# Reading a nanobody interface on a Csa3 protein

The target is a Csa3 CRISPR-associated Rossmann-like domain-containing protein from Sulfolobaceae, and the binder is a nanobody. Every structure and effect here is computed, and none has experimental confirmation.

Target sequence: MKVLVLSLGFTVEYLVRIISTRGTSDVEKIIIFTSFGEDPLSRKRAEDTINYAKDYLSKAGLNYEIKALDISKSFLNVVLQIAETLKKYNEMEIYILGGMRLFALSLYYYGLVAKSLNKNVKVILYTEDMSLIGELPLTIPEKLKDEEIKILKVIENQKSLKDIAKSLNKSISTISKQMDSLEENKLVECQKIGNLKQCKITELGKILLQLEDKNV

Starting nanobody: QVQLVESGGGLVQAGDSLRVSCAGSGFSSTILEVGWFRQAPGKEREFVASILVVSDTHYADSVRGRFTISRDNAESMMYLQMNSLKPEDTAVYYCAASSSIPNDPEDPDAYAYWGQGTQVTVSS

Predicted complex (target, then binder):
């Protein structure tokens, strides 16, 4: 059973849309983070939105918790408040919606930390028009070894393990082991096309190559 | 940090009205739900009323129509107006607060902050 985690802005459309689109049959609880500013007008808007969200979730018969965060604190303190709320749950999907940058960054940073501690977490991003962007990466890739840089440079668009091994003058078994490591770290994607294992560099792999290959 | 202090308890006659108050430091920054609970001698602490933000209220059946909960965020104050008091309303009244909105506002475990209580005694 999973926990869904969202932040609540001035409207509930994102909440309703996520619930209706995703479904809740495998959901044990919906946790919604919110905050109040010092400005009376924005506080009133937040209060109205909280009341609407509570009414929607209650009428839908969903198990929920709406939690106010103290946003006058430091960024890491806000992340700590999120962590204290989520500490008892083991599986969660965190939905980052447009609007509040503090919540977006705090939830994503929490996701990074939770993933590094082997919690079962996904962070999912939607655009302002509710187009799904997808699952955000929660691993920070390690520095590339010199041999990994060479492999990534040789792949270009797509290349078989055999052709990569030939280009680098190495055995297929050596290249296969290095490619398994790169694929585990999501720097390449491989698939069998015919009898050959074909691999291509991922966007994450291209990012690391761009940053670490200073002599290209 | 939220700190809650009740006041306004006392001795009244059956049928009288009484207003208890709760002052809270830090009350307006993170508090979503405020509740009043009561505990009579030898009984478990029981739910009386709750208010979400400033307007969405919930009452125990035994007090519905007689008690009114309200909240003033600008003054960091919470109130319980108790009308038509009965001897069975005699108890220590506690205010409680939460930075969460629970599915069950009647559950004391849903509230993270508690006051020390104020005694209300209703004689017949």
């Amino acid at each position: 059973m999973k926990v869904l985690v969202l932040s609540l802005g001035f409207t509930v459309e994102y909440l309703v849309r996520i619930i209706s689109t995703r479904g809740t049959s495998d959901v044990e609880k919906i946790i919604i983070f919110t905050s109040f500013g010092e400005d009376p007008l924005s506080r009133k808007r937040a209060e109205d939105t909280i009341n609407y969200a509570k009414d929607y979730l209650s009428k839908a018969g969903l198990n929920y918790e709406i939690k106010a965060l103290d946003i006058s604190k430091s960024f890491l303190n806000v992340v700590l408040q999120i962590a204290e709320t989520l500490k008892k749950y083991n599986e969660m999907e965190i939905y980052i919606l447009g609007g509040m940058r503090l919540f977006a960054l705090s939830l994503y940073y929490y996701g990074l930390v939770a993933k590094s501690l082997n919690k079962n977490v996904k962070v999912i991003l939607y655009t302002e028009d509710m187009s799904l962007i997808g699952e955000l990466p929660l691993t920070i890739p390690e520095k590339l070894k010199d041999e990994e840089i060479k492999i990534l440079k040789v792949i270009e668009n797509q290349k078989s393990l055999k052709d990569i091994a030939k280009s680098l003058n190495k055995s297929i078994s050596t290249i296969s082991k290095q490619m398994d490591s790169l694929e585990e770290n999501k720097l390449v994607e491989c698939q069998k096309i015919g009898n050959l294992k074909q691999c291509k560099i991922t966007e994450l792999g291209k990012i690391l190559l761009q940053l670490e290959d200073k002599n290209v | 940090q939220v700190q809650l202090v009740e006041s306004g308890g006392g001795l009244v006659q059956a049928g009288d009205s009484l207003r208890v108050s709760c002052a809270g430091s830090g009350f307006s920054s993170t508090i979503l739900e405020v509740g009043w609970f009561r505990q009579a001698p030898g009984k478990e602490r029981e739910f009386v009323a709750s208010i979400l933000v400033v307007s969405d209220t919930h009452y125990a059946d035994s007090v519905r129509g007689r008690f009114t909960i309200s909240r003033d965020n600008a003054e960091s104050m919470m109130y319980l107006q108790m009308n038509s008091l009965k001897p069975e309303d005699t108890a220590v009244y506690y205010c409680a607060a939460s930075s969460s909105i629970p599915n069950d506002p009647e559950d004391p475990d849903a509230y993270a902050y508690w006051g020390q209580g104020t005694q209300v005694t209703v004689s017949s």

Numbering runs sequentially along each chain, with no antibody scheme.

The nanobody's CDR3 lies along a target strand, where its S99 and I101 pair backbone to backbone with target A68 and I66. Binder S99 and S100 hydrogen-bond to target K67 and E65, and binder N103 to the backbone of target L62 and Y64. In CDR1, L32 rests against target F36 and the same strand. CDR2 faces a helix, with binder L52 against target K54 and binder D56 forming a salt bridge to that lysine.

All mutations are in the nanobody. Each step is compared with the current lead, initially this design.

## 1. L52V and S100Y

The interface after L52V and S100Y is plausibly less stable. The mutations shorten the CDR2 leucine touching target K54 and put a ring in place of the CDR3 serine bonded to target E65. The variant cannot be placed reliably, so its contacts are unknown.

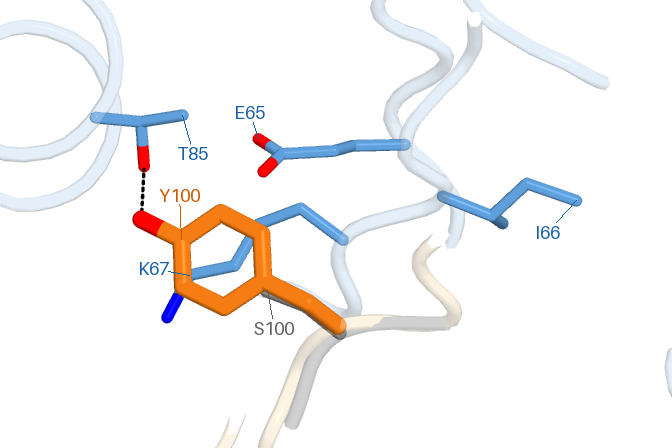
S100Y near target E65, I66, K67 and T85, with the old side chain gray, the new one orange and target residues blue. Dashes in these pictures mark polar contacts in a single prediction; the description keeps to bonds found in a majority of the models.

## 2. V54H and S100V

V54H and S100V together lower predicted affinity. Binder V54 in CDR2 only grazes target E47, while S100 has a hydrogen bond to target E65 that valine cannot make. Losing it may matter, but with the binding geometry uncertain, histidine could also be responsible.

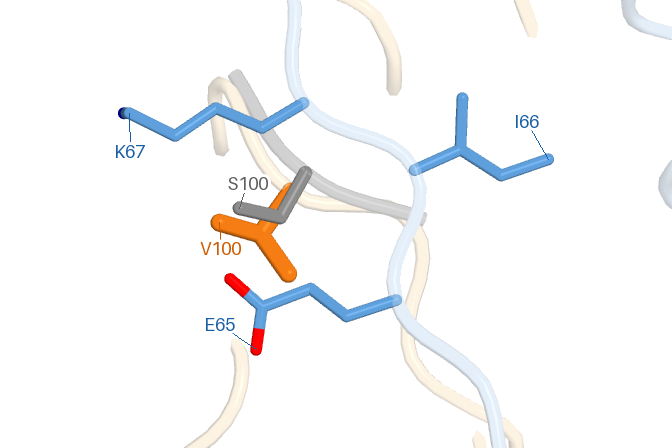
S100V beside target E65, I66 and K67.

## 3. L52Y and S100Y

Basically, L52Y with S100Y pushes predicted binding far downward, and no dependable placement emerges. This variant differs from step 1 only at binder position 52, so tyrosine appears worse there than valine, perhaps because the ring crowds the helix around target K54.

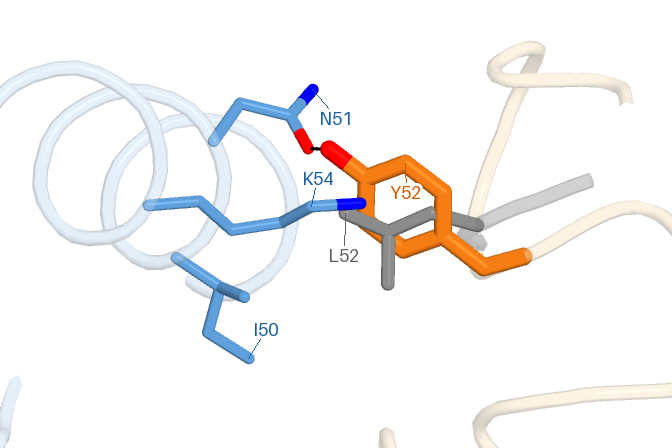
L52Y facing target I50, N51 and K54.

## 4. S55T and S99T

The S55T/S99T variant is predicted to bind about as well as the current lead. CDR2 position 55 has no lasting target contact with either residue. Binder T99 loses serine's packing against target K67 but keeps the hydrogen bond to it and the backbone pairing with A68, so the retained hydroxyl may suffice. The starting design stays.

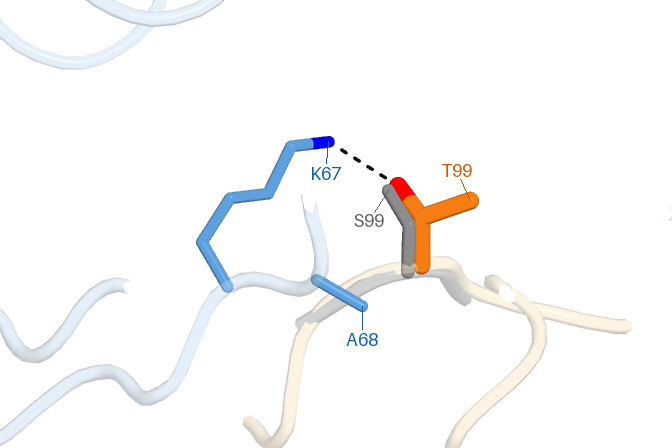
S99T with target K67 and A68.

## 5. S29L and I101V

With S29L and I101V, predicted affinity is neither gained nor lost. In CDR1, position 29 trades a faint touch on target F36 for contact with E38. Binder V101 keeps the backbone pairing and the contacts with target K54 and I66, and also meets I50. These additions bring no clear benefit, and neither mutation is kept.

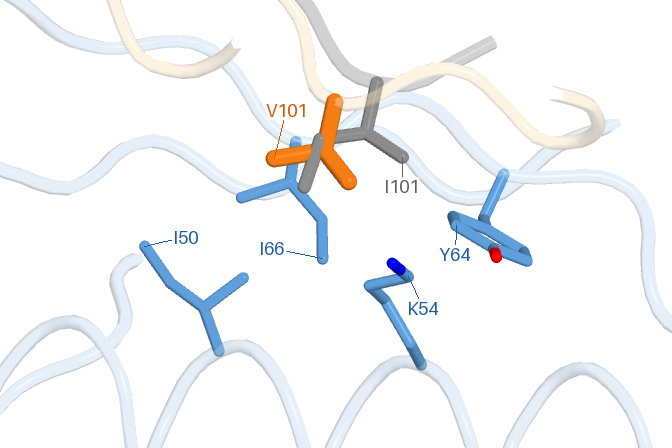
I101V among target I50, K54, Y64 and I66.

## 6. V54N and I101Y

For the V54N/I101Y variant, modelled binding shows a gain over the current lead. Where valine scarcely reached target E47, binder N54 lies against I50 and hydrogen-bonds to N51. Binder Y101 preserves the strand pairing and extends its contacts to target I50 and Y64, although neighboring S100 lets go of target E65.

A polar amide on the helix and a broader side chain between helix and strand could each help. Both carry forward.

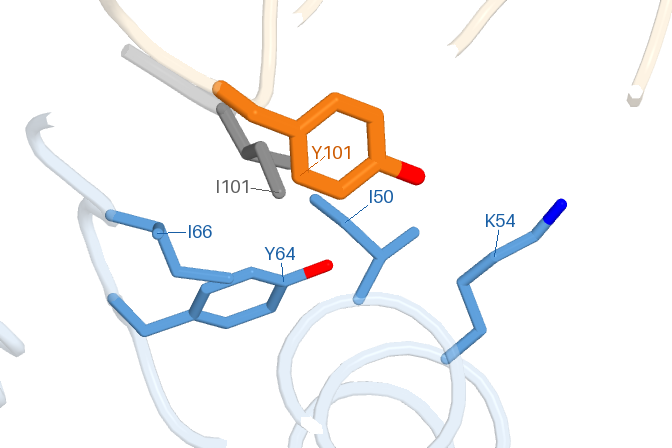
I101Y with target I50, K54, Y64 and I66.

## 7. E33L and P102T

The interface after E33L and P102T is plausibly more stable. CDR1 position 33 makes no sustained target contact before or after. In CDR3, P102 touched target Y64, whereas T102 meets E65.

The whole nanobody shifts: its L52 and D56 gain packing against target K54, while its N54 leaves target I50 and N51. Removing a charge or a rigid proline might allow this resettling, though the contacts do not single out a cause. This becomes the current lead.

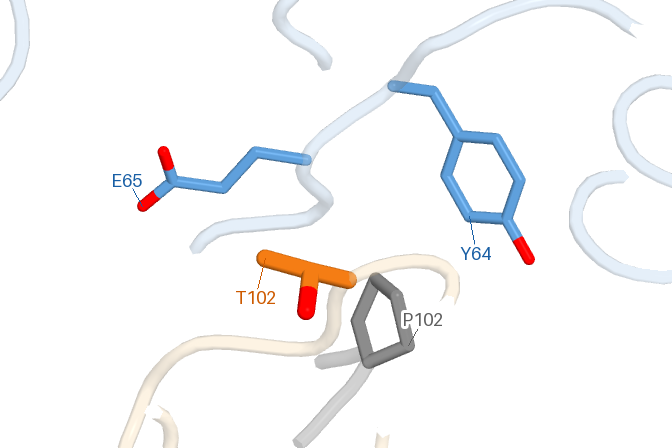
P102T beside target Y64 and E65.

## 8. S100I and Y101F

S100I and Y101F leave predicted affinity essentially unchanged. Binder S100, bonded to target E65 again in the current lead, becomes an isoleucine lying against E65 and K67. Binder F101 retains tyrosine's contacts with target K54, Y64 and I66. Neither hydroxyl seems indispensable in this combination, but the pair is not adopted.

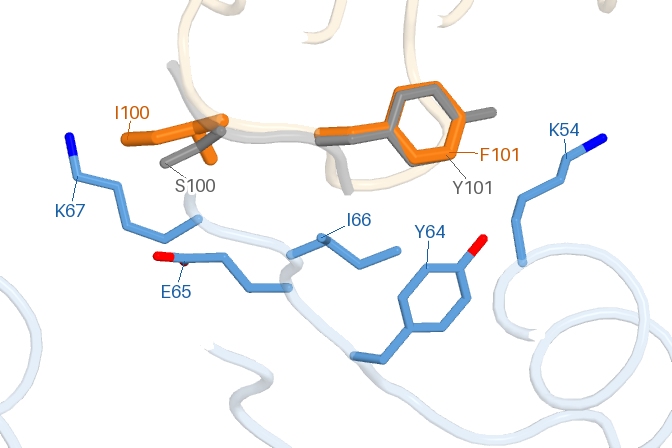
Y101F and S100I with target K54, Y64, E65, I66 and K67.

## 9. Y101L and N103Y

Y101L with N103Y sends modelled binding sharply downward. Binder L101 still pairs with target I66 and now leans against it, but loses K54 and Y64. Binder Y103 touches target Y64, as asparagine did. CDR2 also loses packing from V53 and D56, though N54 regains target N51. Weaker contact with the helix may contribute to the drop.

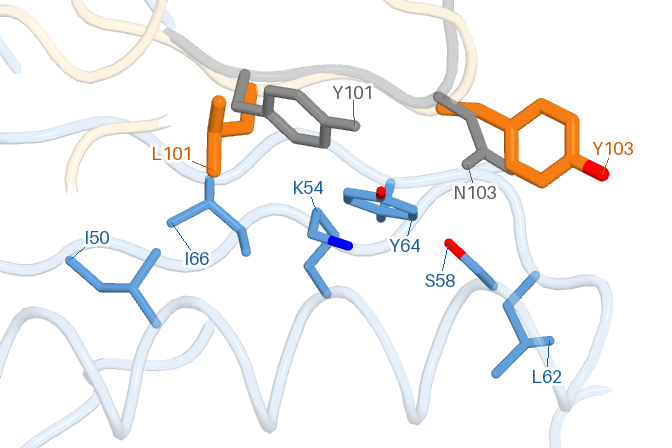
Y101L and N103Y amid target I50, K54, S58, L62, Y64 and I66.

## 10. S55N and N103K

The S55N/N103K variant is expected to bind worse. In the current lead, binder S55 hydrogen-bonds to target N51; N55 does not, although its neighbor N54 takes up a bond there. Binder K103 stays against target Y64, while V53 and D56 again lose packing on the helix. That loosening may be the cost, and either mutation could cause it.

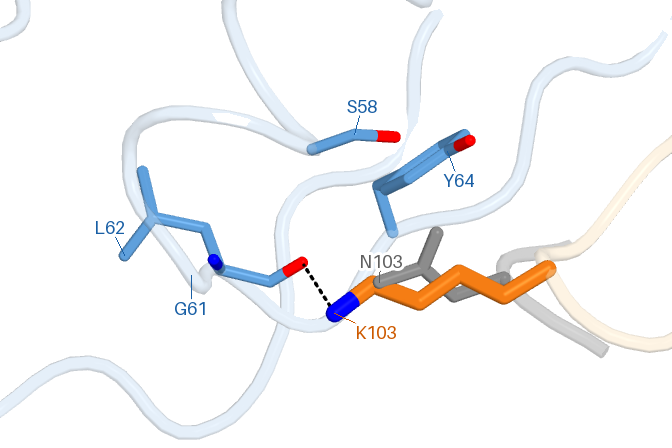
N103K near target S58, G61, L62 and Y64.

## 11. S29W and T102W

As a result of S29W and T102W, much predicted affinity is lost. Binder S29 only brushes target F36 and R43, and T102 sits against target E65. The variant has no trustworthy docked arrangement, so it is only an inference that one or both tryptophans are too bulky.

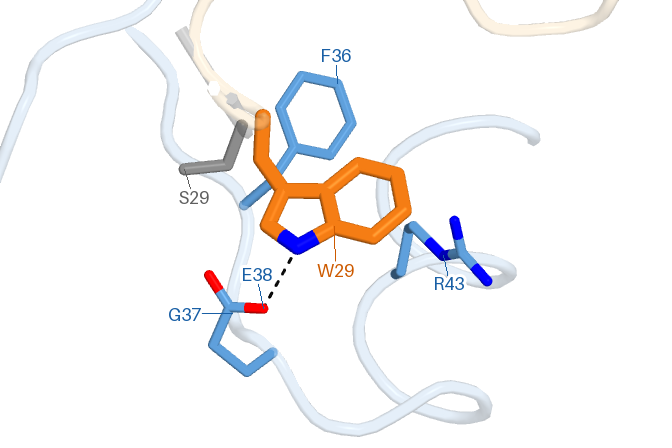
S29W near target F36, G37, E38 and R43.

## 12. L32F and S100W

For L32F with S100W, computed binding shows a large loss relative to the current lead. Binder L32 nestles among target F36, I66, K67 and A68, and S100 lies against the same strand at E65. Large rings might force these surfaces apart, but the variant's position is too uncertain to confirm it.

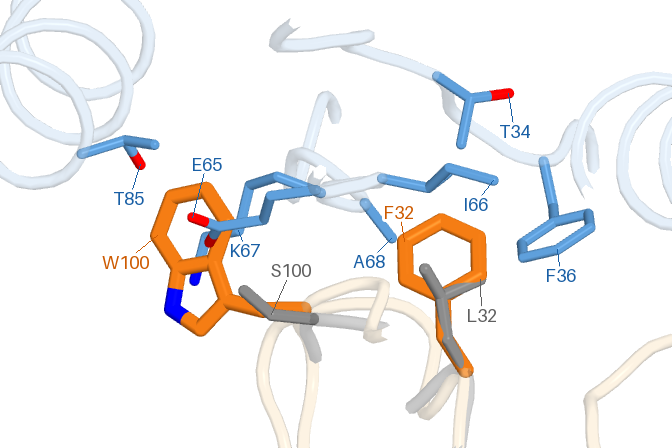
L32F and S100W, with the variant laid onto the earlier design's pose, near target T34, F36, E65, I66, K67, A68 and T85.

## 13. L32V and T102A

The interface after L32V and T102A is plausibly as stable as before. Binder V32 keeps target F36 but no longer reaches the strand, and A102 only skims target Y64 and E65. The lost contacts would suggest a penalty, so they do not explain this result. The current lead stays.

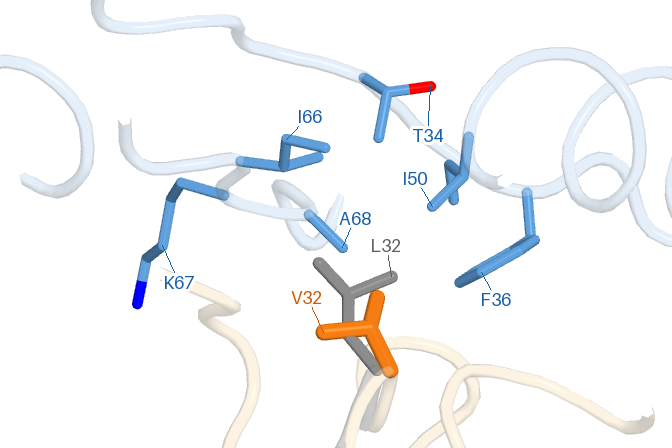
L32V with target T34, F36, I50, I66, K67 and A68.

## 14. L52H and N103L

L52H and N103L greatly lower predicted affinity. They replace the binder leucine lying against target I50 and K54 and the asparagine beside target Y64. No reliable complex is obtained. Histidine may suit the lysine poorly, and leucine lacks asparagine's polar amide, but these effects cannot be separated.

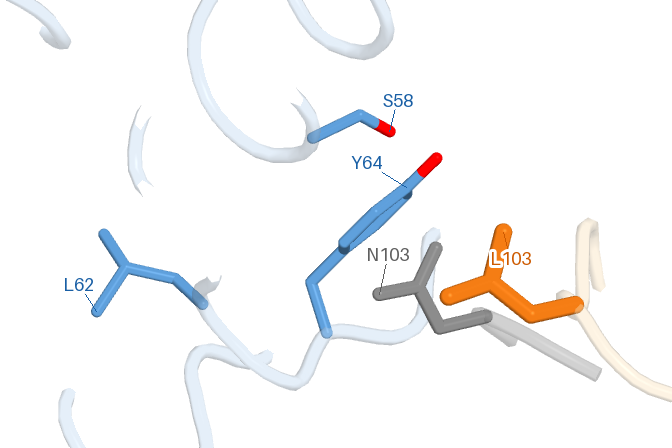
N103L near target S58, L62 and Y64.

## 15. L52D and Y101I

Basically, L52D with Y101I pushes predicted binding far upward. Binder D52 exchanges leucine's nonpolar contacts for a salt bridge with target K54. Position 101 returns to isoleucine, giving up target Y64 while keeping K54 and the I66 pairing. Binder N54 now bonds to the backbone of target E47, and binder D56 no longer sits close to the like charge of target D55.

Charge pairing is an attractive explanation, since valine, tyrosine and histidine at 52 offer no negative charge, but aspartate is not tested alone. Both mutations enter the current lead.

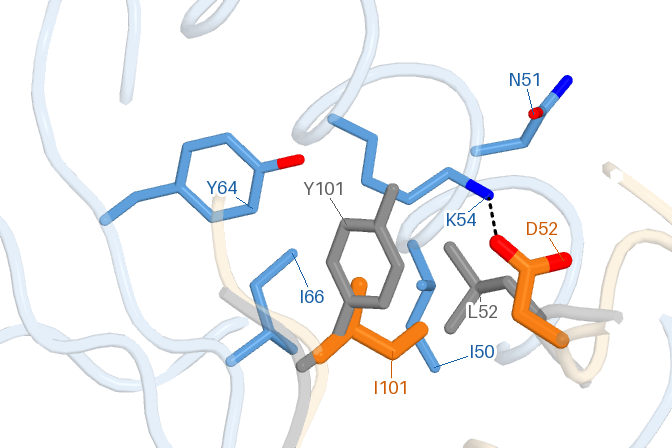
Y101I and L52D with target I50, N51, K54, Y64 and I66.

## 16. S28E and S100L

The S28E/S100L variant is predicted to bind worse. CDR1 position 28, without a stable contact in the current lead, now brings a negative charge near target D70. Binder L100 still lies against target E65 and K67 but loses the hydrogen bond to E65. Repulsion, the missing bond or both could be responsible, and neither mutation is kept.

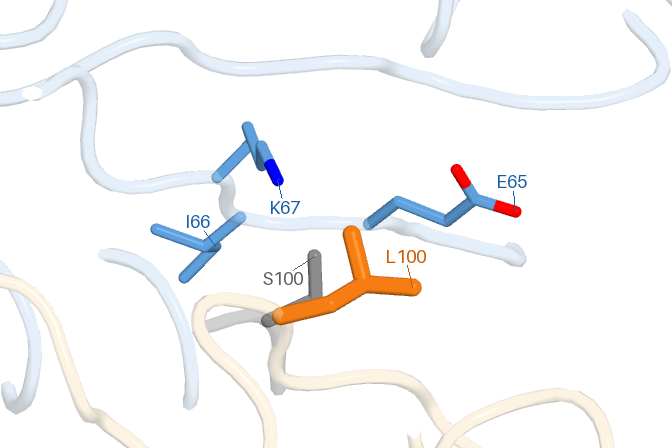
S100L beside target E65, I66 and K67.

## What this target wants

The best design overall comes from step 15. It differs from the start by E33L, L52D, V54N and P102T, and is predicted to bind far better, with a confidently modelled interface.

Final nanobody: QVQLVESGGGLVQAGDSLRVSCAGSGFSSTILLVGWFRQAPGKEREFVASIDVNSDTHYADSVRGRFTISRDNAESMMYLQMNSLKPEDTAVYYCAASSSITNDPEDPDAYAYWGQGTQVTVSS

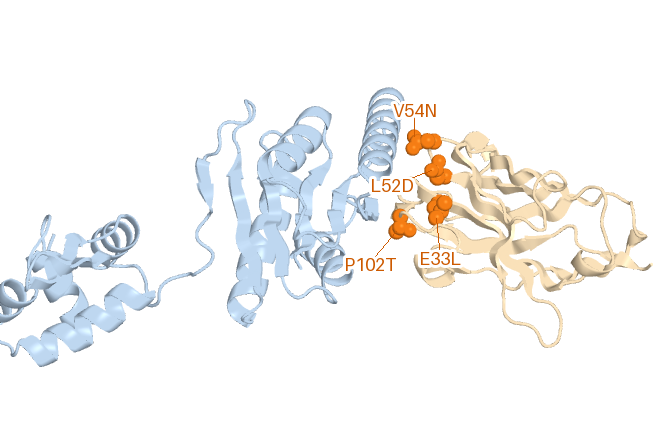
The whole final complex, with the target pale blue, the binder pale orange and side chains that differ from the start as orange spheres.

On the target helix, the predictions favor acidic and polar partners for K54: binder D52 and D56 form salt bridges to it, and binder N54 adds a hydrogen bond. Along the strand, they favor backbone pairing from binder 99 and 101, a small hydroxyl side chain at 99, and a hydrophobic one at 101 that reaches target K54. Isoleucine serves in the best design, with valine and aromatics workable in earlier ones.

Serine is the safest choice at binder 100, although isoleucine is tolerated once. Asparagine is favored at 103, where it bonds to the backbone of target L62 and Y64; every variant replacing it fares worse. Binder 32 suits leucine or valine against target F36, and 102 suits a small residue such as threonine.

The predictions discourage large rings at binder 29, 32, 52, 100 and 102, and an acid at 28 near target D70. Because the mutations come in pairs, these single-position preferences remain inferences.